# Designing an antibody Fv against a Bradyrhizobium cold-shock protein

The starting design is an antibody Fv that sits across the strands, adjoining loops and short helix of a cold-shock protein from Bradyrhizobium.

Target: MATGIVKWFNATKGFGFIQPDDGGQDVFVHISAVERASLSGLAEGQKVSYEVQVDQKRGKSSAENLRV

Starting design: VH: EVQLVESGGGLVQPGGSLRLSCVASGFTFNDHAMNWVRQAPGKGLEWLSYITPLRGTTYYADSVKGRFTISRDNAKNSMYLQMNSLRAEDTAVYYCVRYYYEYDSSGPLDEIDSWGQGTLVTVSS VL: DIVMTQSPLSLPVTPGEPASISCRSSQSLLRSGYNLLDWYLQKPGQSPQLLIYLASNRASGVPDRFSGSGSGTDFTLKISRVEAEDVGVYYCMQWLSGKTFGQGTRLEIK

This is the structural model for those sequences.
Amino acid sequence: MATGIVKWFNATKGFGFIQPDDGGQDVFVHISAVERASLSGLAEGQKVSYEVQVDQKRGKSSAENLRV
Amino acid sequence: EVQLVESGGGLVQPGGSLRLSCVASGFTFNDHAMNWVRQAPGKGLEWLSYITPLRGTTYYADSVKGRFTISRDNAKNSMYLQMNSLRAEDTAVYYCVRYYYEYDSSGPLDEIDSWGQGTLVTVSS
Amino acid sequence: DIVMTQSPLSLPVTPGEPASISCRSSQSLLRSGYNLLDWYLQKPGQSPQLLIYLASNRASGVPDRFSGSGSGTDFTLKISRVEAEDVGVYYCMQWLSGKTFGQGTRLEIK
């Protein structure tokens, strides 16, 4: 379980980015993950906990299992 | 292959109502926000509304707020636009749009927005 | 409300020559290092298609003769060498607050 700060999130575009607390690269978050966590959205500067899910075939990663 | 197919356009008198439908295929509909965008004949693009994937939270441009209602039925892979109190200036082609971006630190998104072919609504007496 | 202003509105171009389209917003579109602005092309008789996202990233399948630049309130789309298939109307769109398209720039071969 990683922690970070929401850089921005835009519900109309359906995605945003989280800045990891440990200083790594920004983590992509899709609106489907936000709604699966029963959240209506994310706010700039909001603290979140998340898991990084990796799609090894595409080399892509995203935040899942969000908690605020 | 992603497909979005609008239907329900036609001729309607001012003050009338019309319901547009958009049927989606080729992707997991429940994972995507959906949008309506219109284009009056010979004019530019105007975003109207969107609805979130699961909670169904809705947002509207001021030009249609209170008159138009977006909804979705995830079991039918469908999105709708109920248009009430129609005016001549609502005459346009109406597009169903899925905005989809996947971004990582290594490069650009692999996928592009999907737009339907549009359905024409004419509001005329 | 955020106002998006494009210039020029009409852009006749000789094939093989460069083209440049300007888009200005009434307020900054920059959030935490990201410019929340996209570019679209609507070719004659077609639905609009995404060209550039987040001000400077080419969408998949878009030729590298298209590039986007700018930050904050001023953005530019450039075509290094215009081809006949590039004819159409180009729109910028902000998505910081709702969505707003510019008026469009009609690119034509002269």
């Amino acid at each position: 379980m990683a922690t970070g700060i929401v850089k921005w999130f835009n519900a109309t575009k359906g995605f945003g980015f989280i800045q990891p607390d440990d200083g790594g690269q920004d983590v992509f978050v899709h609106i489907s993950a936000v709604e699966r966590a029963s959240l209506s959205g994310l706010a700039e500067g909001q603290k979140v906990s998340y898991e990084v899910q990796v799609d090894q075939k595409r080399g892509k990663s995203s935040a899942e299992n969000l908690r605020v | 292959e992603v497909q979005l197919v609008e239907s329900g356009g036609g001729l309607v008198q001012p003050g009338g109502s019309l319901r547009l439908s958009c049927v989606a295929s080729g992707f997991t509909f429940n994972d995507h926000a959906m949008n309506w965008v219109r284009q009056a004949p010979g004019k530019g693009l105007e975003w109207l509304s969107y609805i979130t994937p699961l909670r169904g939270t809705t947002y509207y441009a001021d030009s249609v707020k209170g008159r138009f209602t977006i909804s979705r039925d995830n079991a039918k892979n469908s999105m709708y636009l109920q248009m009430n109190s129609l005016r001549a200036e609502d005459t346009a082609v109406y597009y169903c749009v899925r905005y989809y971006y996947e971004y990582d630190s290594s490069g650009p998104l692999d996928e592009i927005d999907s737009w339907g072919q549009g359905t024409l609504v004419t509001v005329s007496s | 409300d955020i106002v998006m202003t494009q210039s020029p509105l009409s852009l006749p171009v000789t094939p093989g020559e460069p083209a440049s389209i300007s888009c200005r917003s009434s307020q900054s579109l920059l959030r935490s290092g990201y410019n929340l602005l996209d570019w679209y092309l609507q070719k004659p008789g077609q639905s609009p298609q995404l060209l550039i996202y987040l001000a400077s990233n080419r969408a998949s399948g878009v030729p590298d003769r298209f590039s986007g630049s700018g930050s904050g309130t001023d953005f530019t789309l450039k075509i290094s060498r215009v081809e006949a298939e590039d004819v159409g109307v180009y729109y910028c769109m902000q998505w910081l607050s709702g969505k707003t398209f510019g008026q469009g720039t009609r690119l034509e071969i002269k």

Nothing here has been made or assayed; all structures and binding effects are computed. H: and L: mark heavy- and light-chain residues, numbered sequentially along each chain, and unprefixed residues belong to the target.

CDR-H2 lies against helical Ile31 and Glu35, while CDR-H3 covers Phe15, Phe17 and Phe28 and reaches Lys60. The light chain surrounds Trp8. Each variant is built on, and compared with, the best design so far, called the template.

## Variant 1

The changes are H:proline 53 to alanine and L:serine 32 to valine. The proline rests on Ile31, and the serine hydrogen-bonds to Lys7 and Glu44. Once both are made, the predicted interaction is severely undermined. No reliable pose emerges, so neither change can be singled out.

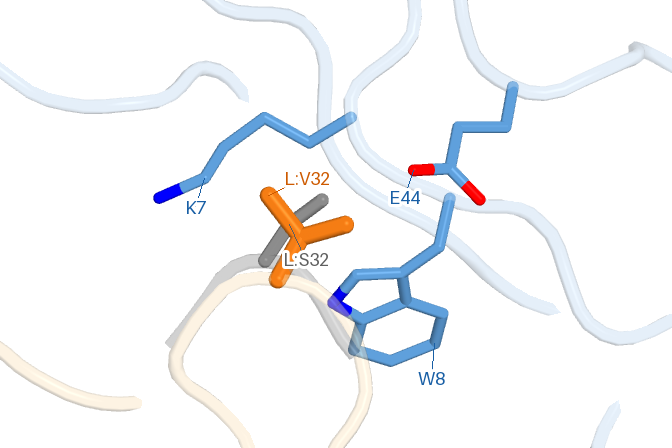
L:serine 32 to valine near Lys7, Trp8 and Glu44, with the old side chain gray, the new one orange and target residues blue. Dashes in these pictures mark polar contacts in a single prediction; the description keeps to bonds found in a majority of the models.

## Variant 2

H:tyrosine 101 to tryptophan alters a contact with Phe15, and H:serine 105 to asparagine one with Gln25. Against the template, predicted binding is a tie. H:Trp101 spreads over Lys13, Phe15 and Phe28, while H:Asn105 only grazes the target. Extra aromatic surface brings no evident benefit in this pairing.

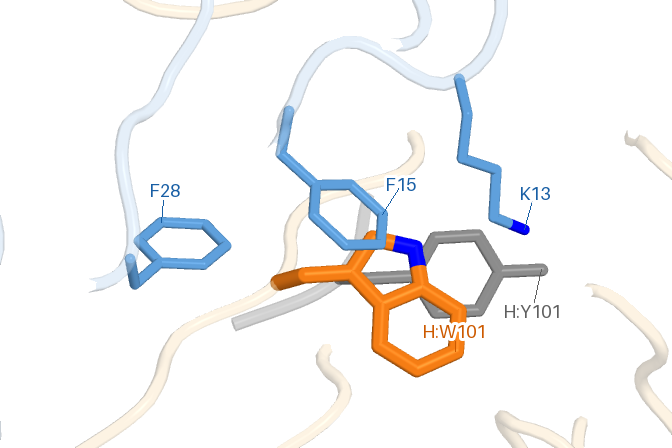
H:tyrosine 101 to tryptophan beside Lys13, Phe15 and Phe28.

## Variant 3

This variant combines H:threonine 52 to tyrosine with H:proline 53 to histidine. Both original residues touch Ile31, and the threonine hydrogen-bonds to Glu35. The binder may well bind far less avidly, according to the prediction. Its placement is uncertain; perhaps the larger rings crowd the helix.

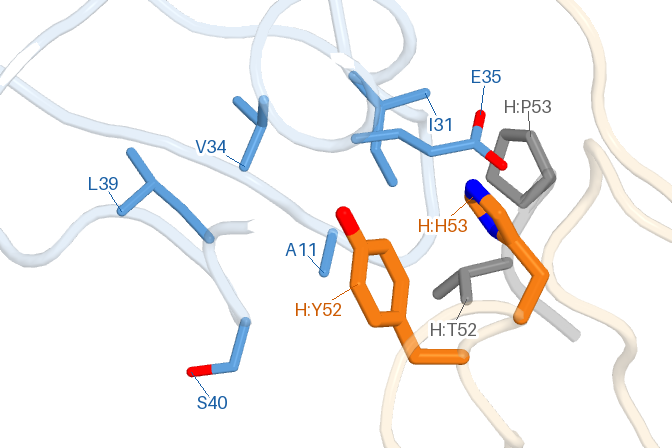
H:threonine 52 to tyrosine and H:proline 53 to histidine near Ile31 and Glu35.

## Variant 4

H:tyrosine 101 to aspartate replaces the ring lying on Phe15. Put simply, the binder is predicted to stick more tightly, and this becomes the template. H:Asp101 hydrogen-bonds to His30, while H:Tyr100 takes over at Phe15 and meets Lys13. H:Glu102 gains a salt bridge to Arg58. A small hydrogen-bond acceptor probably suits His30 better than either aromatic, especially with a neighbor covering Phe15.

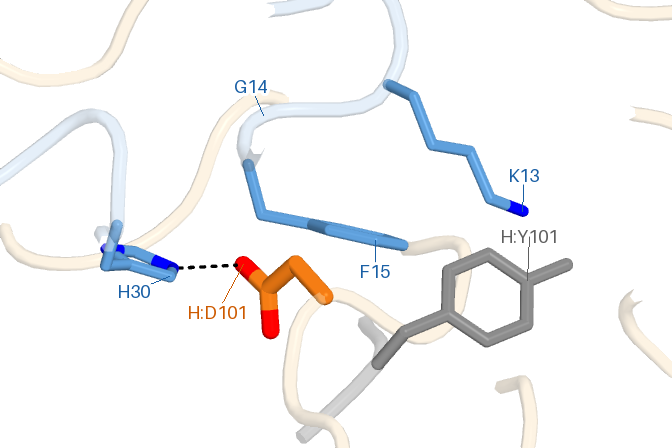
H:tyrosine 101 to aspartate near Phe15 and His30.

## Variant 5

H:tyrosine 50 to asparagine affects contacts with Ala11 and Thr12, and H:tyrosine 100 to aspartate those with Lys13 and Phe15. Together they leave the modelled interaction about where it was. H:Asn50 hydrogen-bonds to the Thr12 backbone, and H:Asp100 makes a backbone hydrogen bond with Lys13. H:Tyr59 and H:Tyr103 pick up Ala11 and Phe15, possibly offsetting the lost rings.

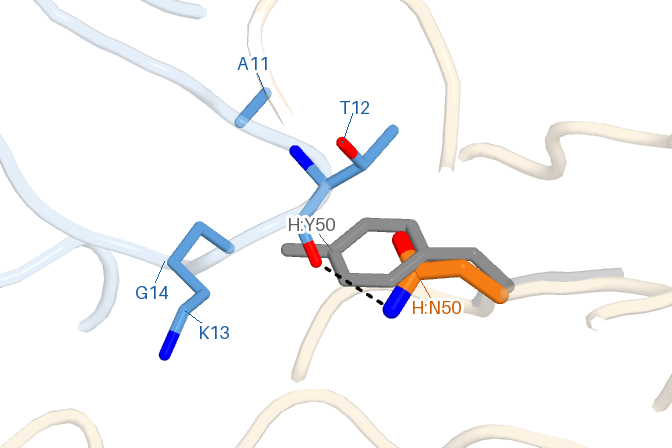
H:tyrosine 50 to asparagine beside Ala11 and Thr12.

## Variant 6

The changes are H:leucine 54 to tyrosine, against Glu35, and H:tyrosine 100 to isoleucine, against Lys13 and Phe15. The variant shows reduced predicted binding. H:Tyr54 extends to Ser32 and Arg36, but H:Ile100 scarcely reaches its partners, and H:Tyr50 loses its hydrogen bond to Ala11. A looser hold on the Ala11–Lys13 loop may be the cause.

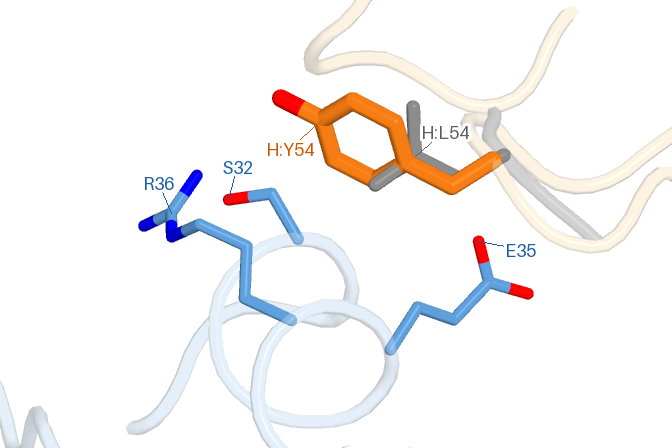
H:leucine 54 to tyrosine beside Ser32, Glu35 and Arg36.

## Variant 7

H:tyrosine 50 to tryptophan accompanies L:leucine 96 to tryptophan. The tyrosine sits on Ala11 and Thr12, and the leucine makes a backbone hydrogen bond with Asn10. With both in place, the computed interaction is badly undermined. No dependable pose remains, possibly because this loop lacks room for the added bulk.

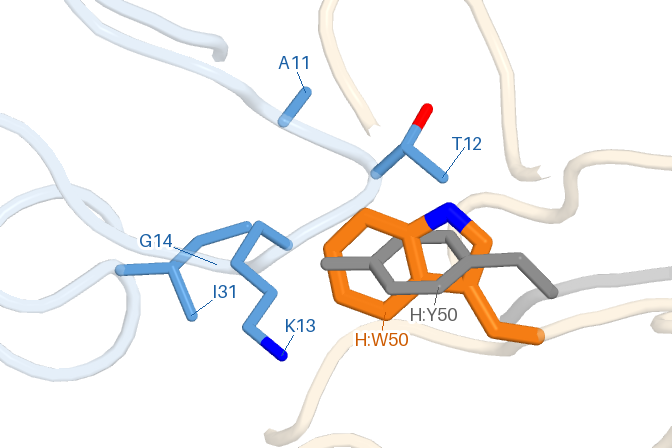
H:tyrosine 50 to tryptophan near Ala11, Thr12 and Ile31.

## Variant 8

L:leucine 96 to aspartate alone alters that Asn10 partner. Against the template, predicted binding is level. The backbone hydrogen bond survives, as suits a contact that needs no particular side chain. L:Arg31 loses its salt bridge to Glu44 without a net penalty.

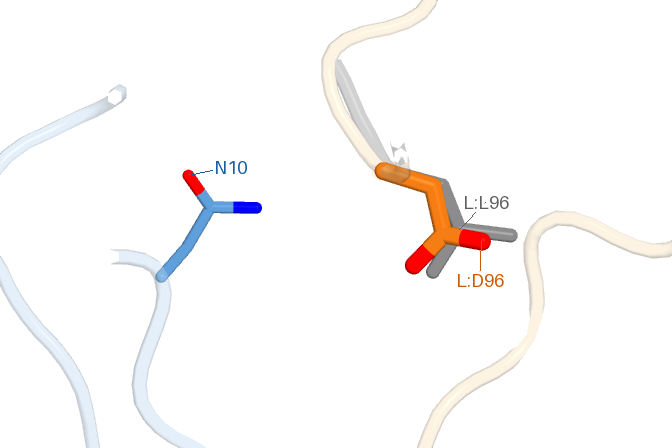
L:leucine 96 to aspartate beside Asn10.

## Variant 9

H:aspartate 104 to serine alters a contact with Lys60. L:tryptophan 95 to asparagine replaces a ring nestled among Trp8, Asn10, Lys13 and Phe15. The binder is expected to bind less avidly. H:Ser104 finds no lasting partner, and L:Asn95 keeps only Lys13 and the backbone bond with Asn10. Uncovering the target's aromatic rings is a plausible cost.

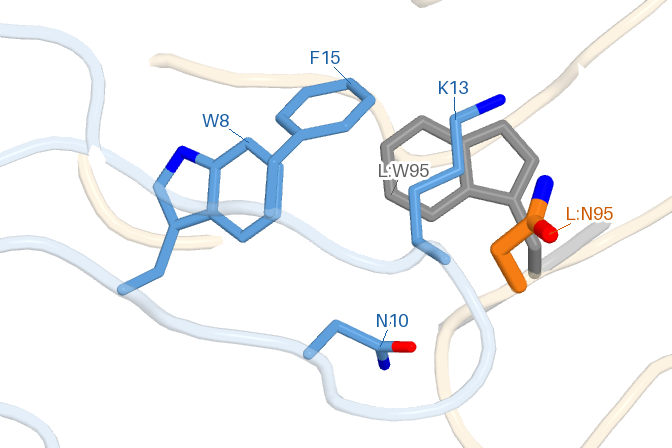
L:tryptophan 95 to asparagine among Trp8, Asn10, Lys13 and Phe15.

## Variant 10

The changes are L:leucine 36 to histidine and L:lysine 99 to arginine. The leucine leans on Trp8, and the lysine hydrogen-bonds to the Thr12 backbone. The pair is predicted to make the binder stick much less tightly. The complex cannot be placed with confidence, leaving the cause unresolved.

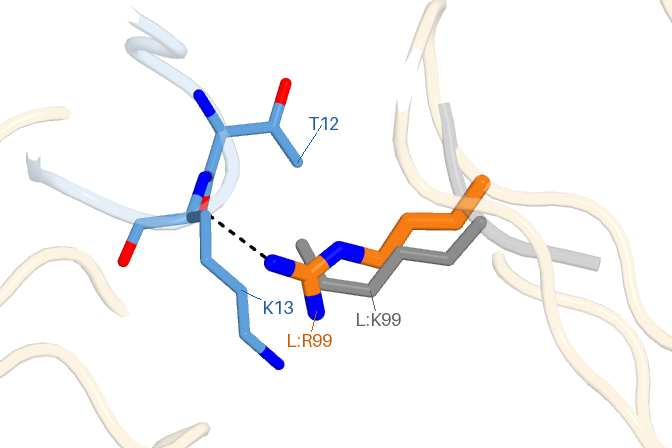
L:lysine 99 to arginine near Thr12 and Lys13.

## Variant 11

L:glycine 98 to leucine adds a side chain at a position that just brushes Thr12. It leaves the predicted interaction essentially alone. The leucine is equally peripheral, so it probably buries little new surface.

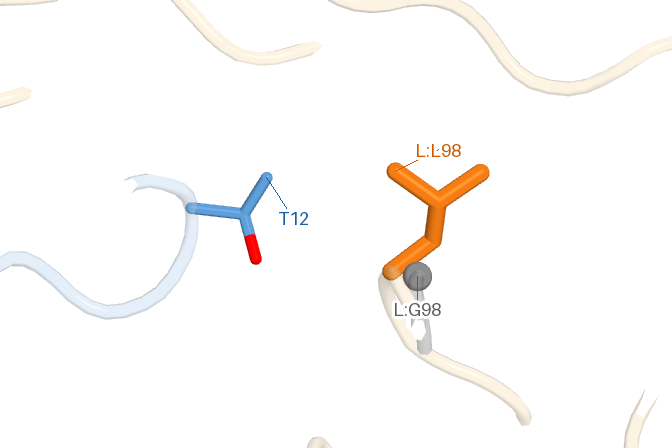
L:glycine 98 to leucine near Thr12.

## Variant 12

H:aspartate 104 to serine, at Lys60, is now paired with L:leucine 96 to aspartate, at Asn10. The variant shows improved predicted binding and becomes the template. H:Ser104 skims Gly59 and Lys60, and L:Asp96 keeps the backbone bond; these contacts do not explain the gain. Since L:Asp96 alone is neutral, the serine or the combination seems responsible. This also points to L:Trp95 as the costly loss in variant 9.

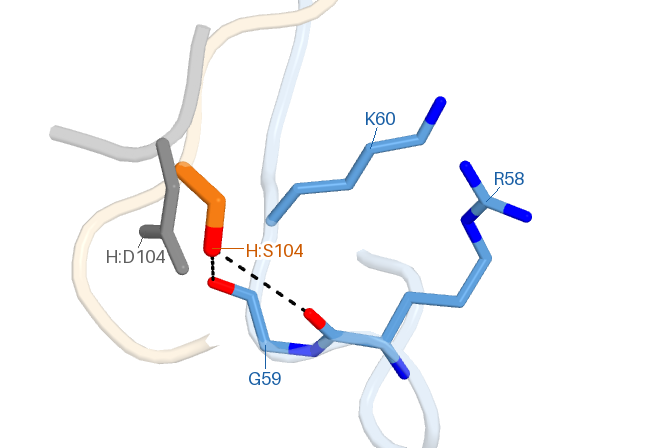
H:aspartate 104 to serine near Arg58, Gly59 and Lys60.

## Variant 13

L:serine 32 to aspartate alters a residue that touches and hydrogen-bonds to Lys7. Once it is made, the modelled interaction is preserved. The aspartate keeps a backbone bond with Lys7 but lies near Glu44, so attraction and repulsion may cancel.

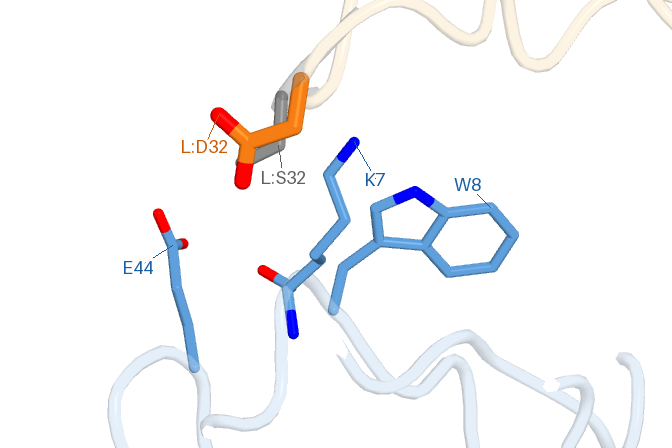
L:serine 32 to aspartate near Lys7, Trp8 and Glu44.

## Variant 14

L:serine 32 to aspartate, at Lys7, returns with H:threonine 57 to asparagine, on the fringe of Glu35. Predicted binding ties with the template. L:Asp32 behaves as before, and H:Asn57 only grazes Glu35 and Ser40, probably too lightly to matter.

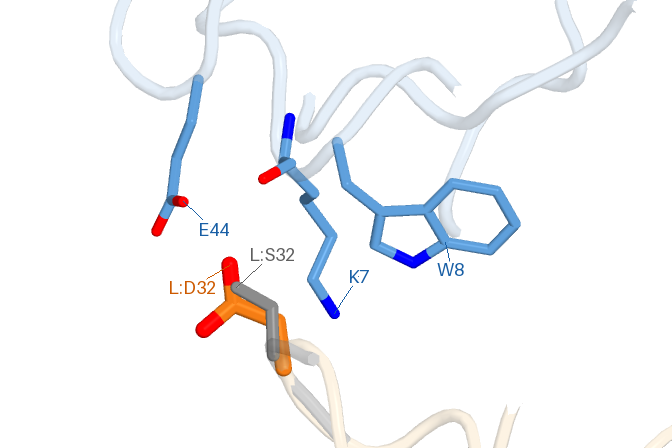
L:serine 32 to aspartate with Lys7, Trp8 and Glu44.

## Variant 15

H:alanine 33 to proline is combined with L:arginine 31 to lysine. The alanine has no stable target contact; the arginine holds Trp8 and forms a salt bridge with Glu44. The binder is predicted to bind more avidly, and both changes enter the template. H:Pro33 now rests on Ile31, while L:Lys31 keeps its packing and backbone bond with Trp8 but lacks the salt bridge. The new nonpolar contact may help, though neither change is isolated.

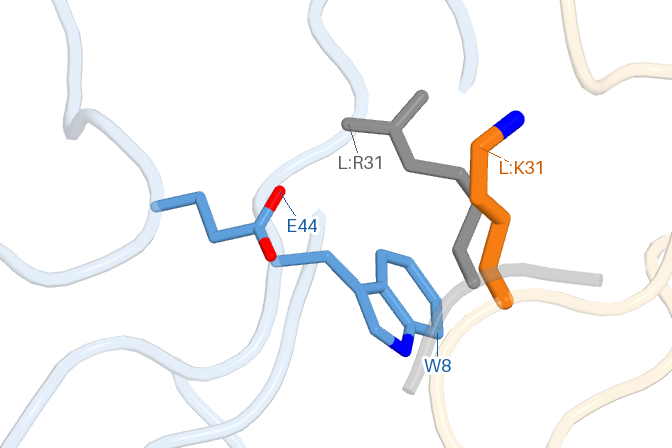
L:arginine 31 to lysine near Trp8 and Glu44.

## Variant 16

H:threonine 57 to asparagine alters a residue now clear of the target, and H:aspartate 110 to threonine one that forms a salt bridge with Arg58. The binder is expected to stick about as before. Both new residues make only glancing contacts. The bridge seems dispensable, perhaps because H:Glu102 also serves this basic patch.

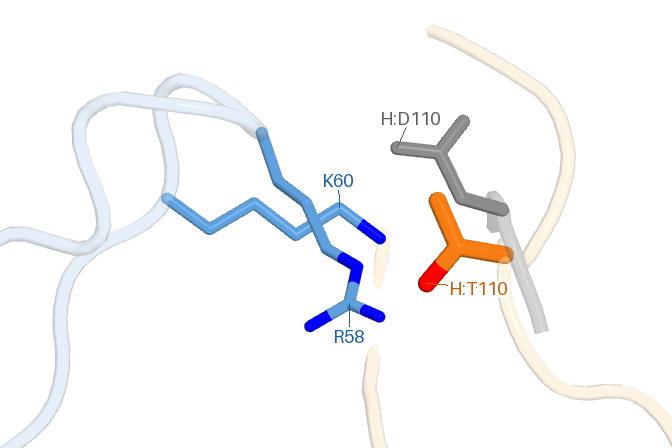
H:aspartate 110 to threonine near Arg58 and Lys60.

## Variant 17

H:threonine 52 to arginine affects contacts with Ile31 and Glu35, and L:serine 32 to glycine one with Lys7. Together they greatly weaken the predicted interaction. H:Arg52 forms a salt bridge with Glu35 and hydrogen-bonds to the Ser40 backbone, while L:Gly32 has only a backbone bond with Lys7. H:Tyr50 loses its bond to Ala11 and H:Tyr59 leaves Thr12. The long arginine may displace these neighbors, though the glycine could contribute.

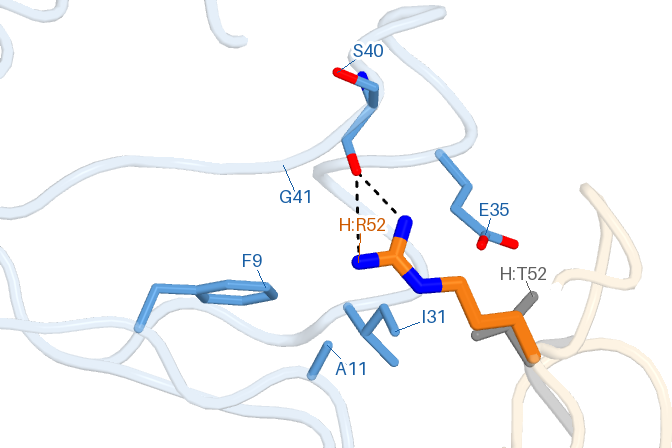
H:threonine 52 to arginine near Ile31, Glu35 and Ser40.

## What the target wants from a binder

Variant 15 is the best overall, carrying H:Pro33, H:Asp101, H:Ser104, L:Lys31 and L:Asp96. Its predicted binding is far better than the starting design's, with moderate confidence in the interface.

Final design: VH: EVQLVESGGGLVQPGGSLRLSCVASGFTFNDHPMNWVRQAPGKGLEWLSYITPLRGTTYYADSVKGRFTISRDNAKNSMYLQMNSLRAEDTAVYYCVRYYDEYSSSGPLDEIDSWGQGTLVTVSS VL: DIVMTQSPLSLPVTPGEPASISCRSSQSLLKSGYNLLDWYLQKPGQSPQLLIYLASNRASGVPDRFSGSGSGTDFTLKISRVEAEDVGVYYCMQWDSGKTFGQGTRLEIK

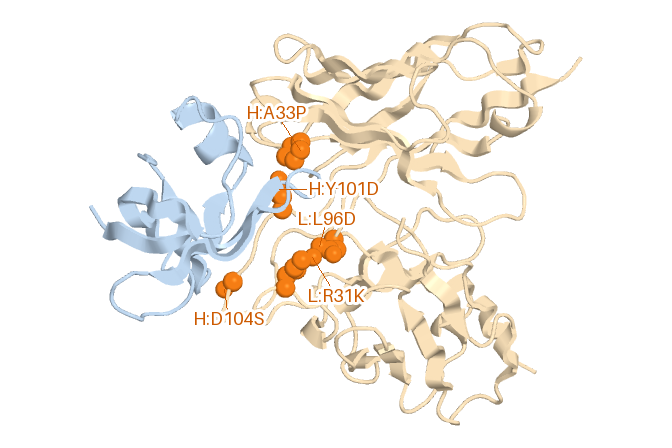
The final complex, with the target pale blue, the binder pale orange and side chains that differ from the start as orange spheres.

The predictions favor covering the target's exposed rings with aromatic or nonpolar side chains: L:Trp95, L:Tyr34 and L:Leu36 around Trp8, H:Tyr100 on Phe15, and H:Tyr103 on Phe17 and Phe28. Of these, L:Trp95 has the clearest support. His30 favors a small acceptor, H:Asp101, the only change that yields a predicted gain on its own.

Against Ile31 and Glu35, the models favor compact residues: H:Pro33, H:Thr52 and H:Pro53. Arg58 and Lys60 pair with acidic H:Glu102, but further acids at H:104 and H:110 appear unnecessary.

The predictions argue against shrinking L:Trp95, enlarging H:Thr52 or loosening the hold on the Ala11–Lys13 loop, although that evidence comes from paired changes. Peripheral substitutions at H:57 and L:98 offer no predicted advantage.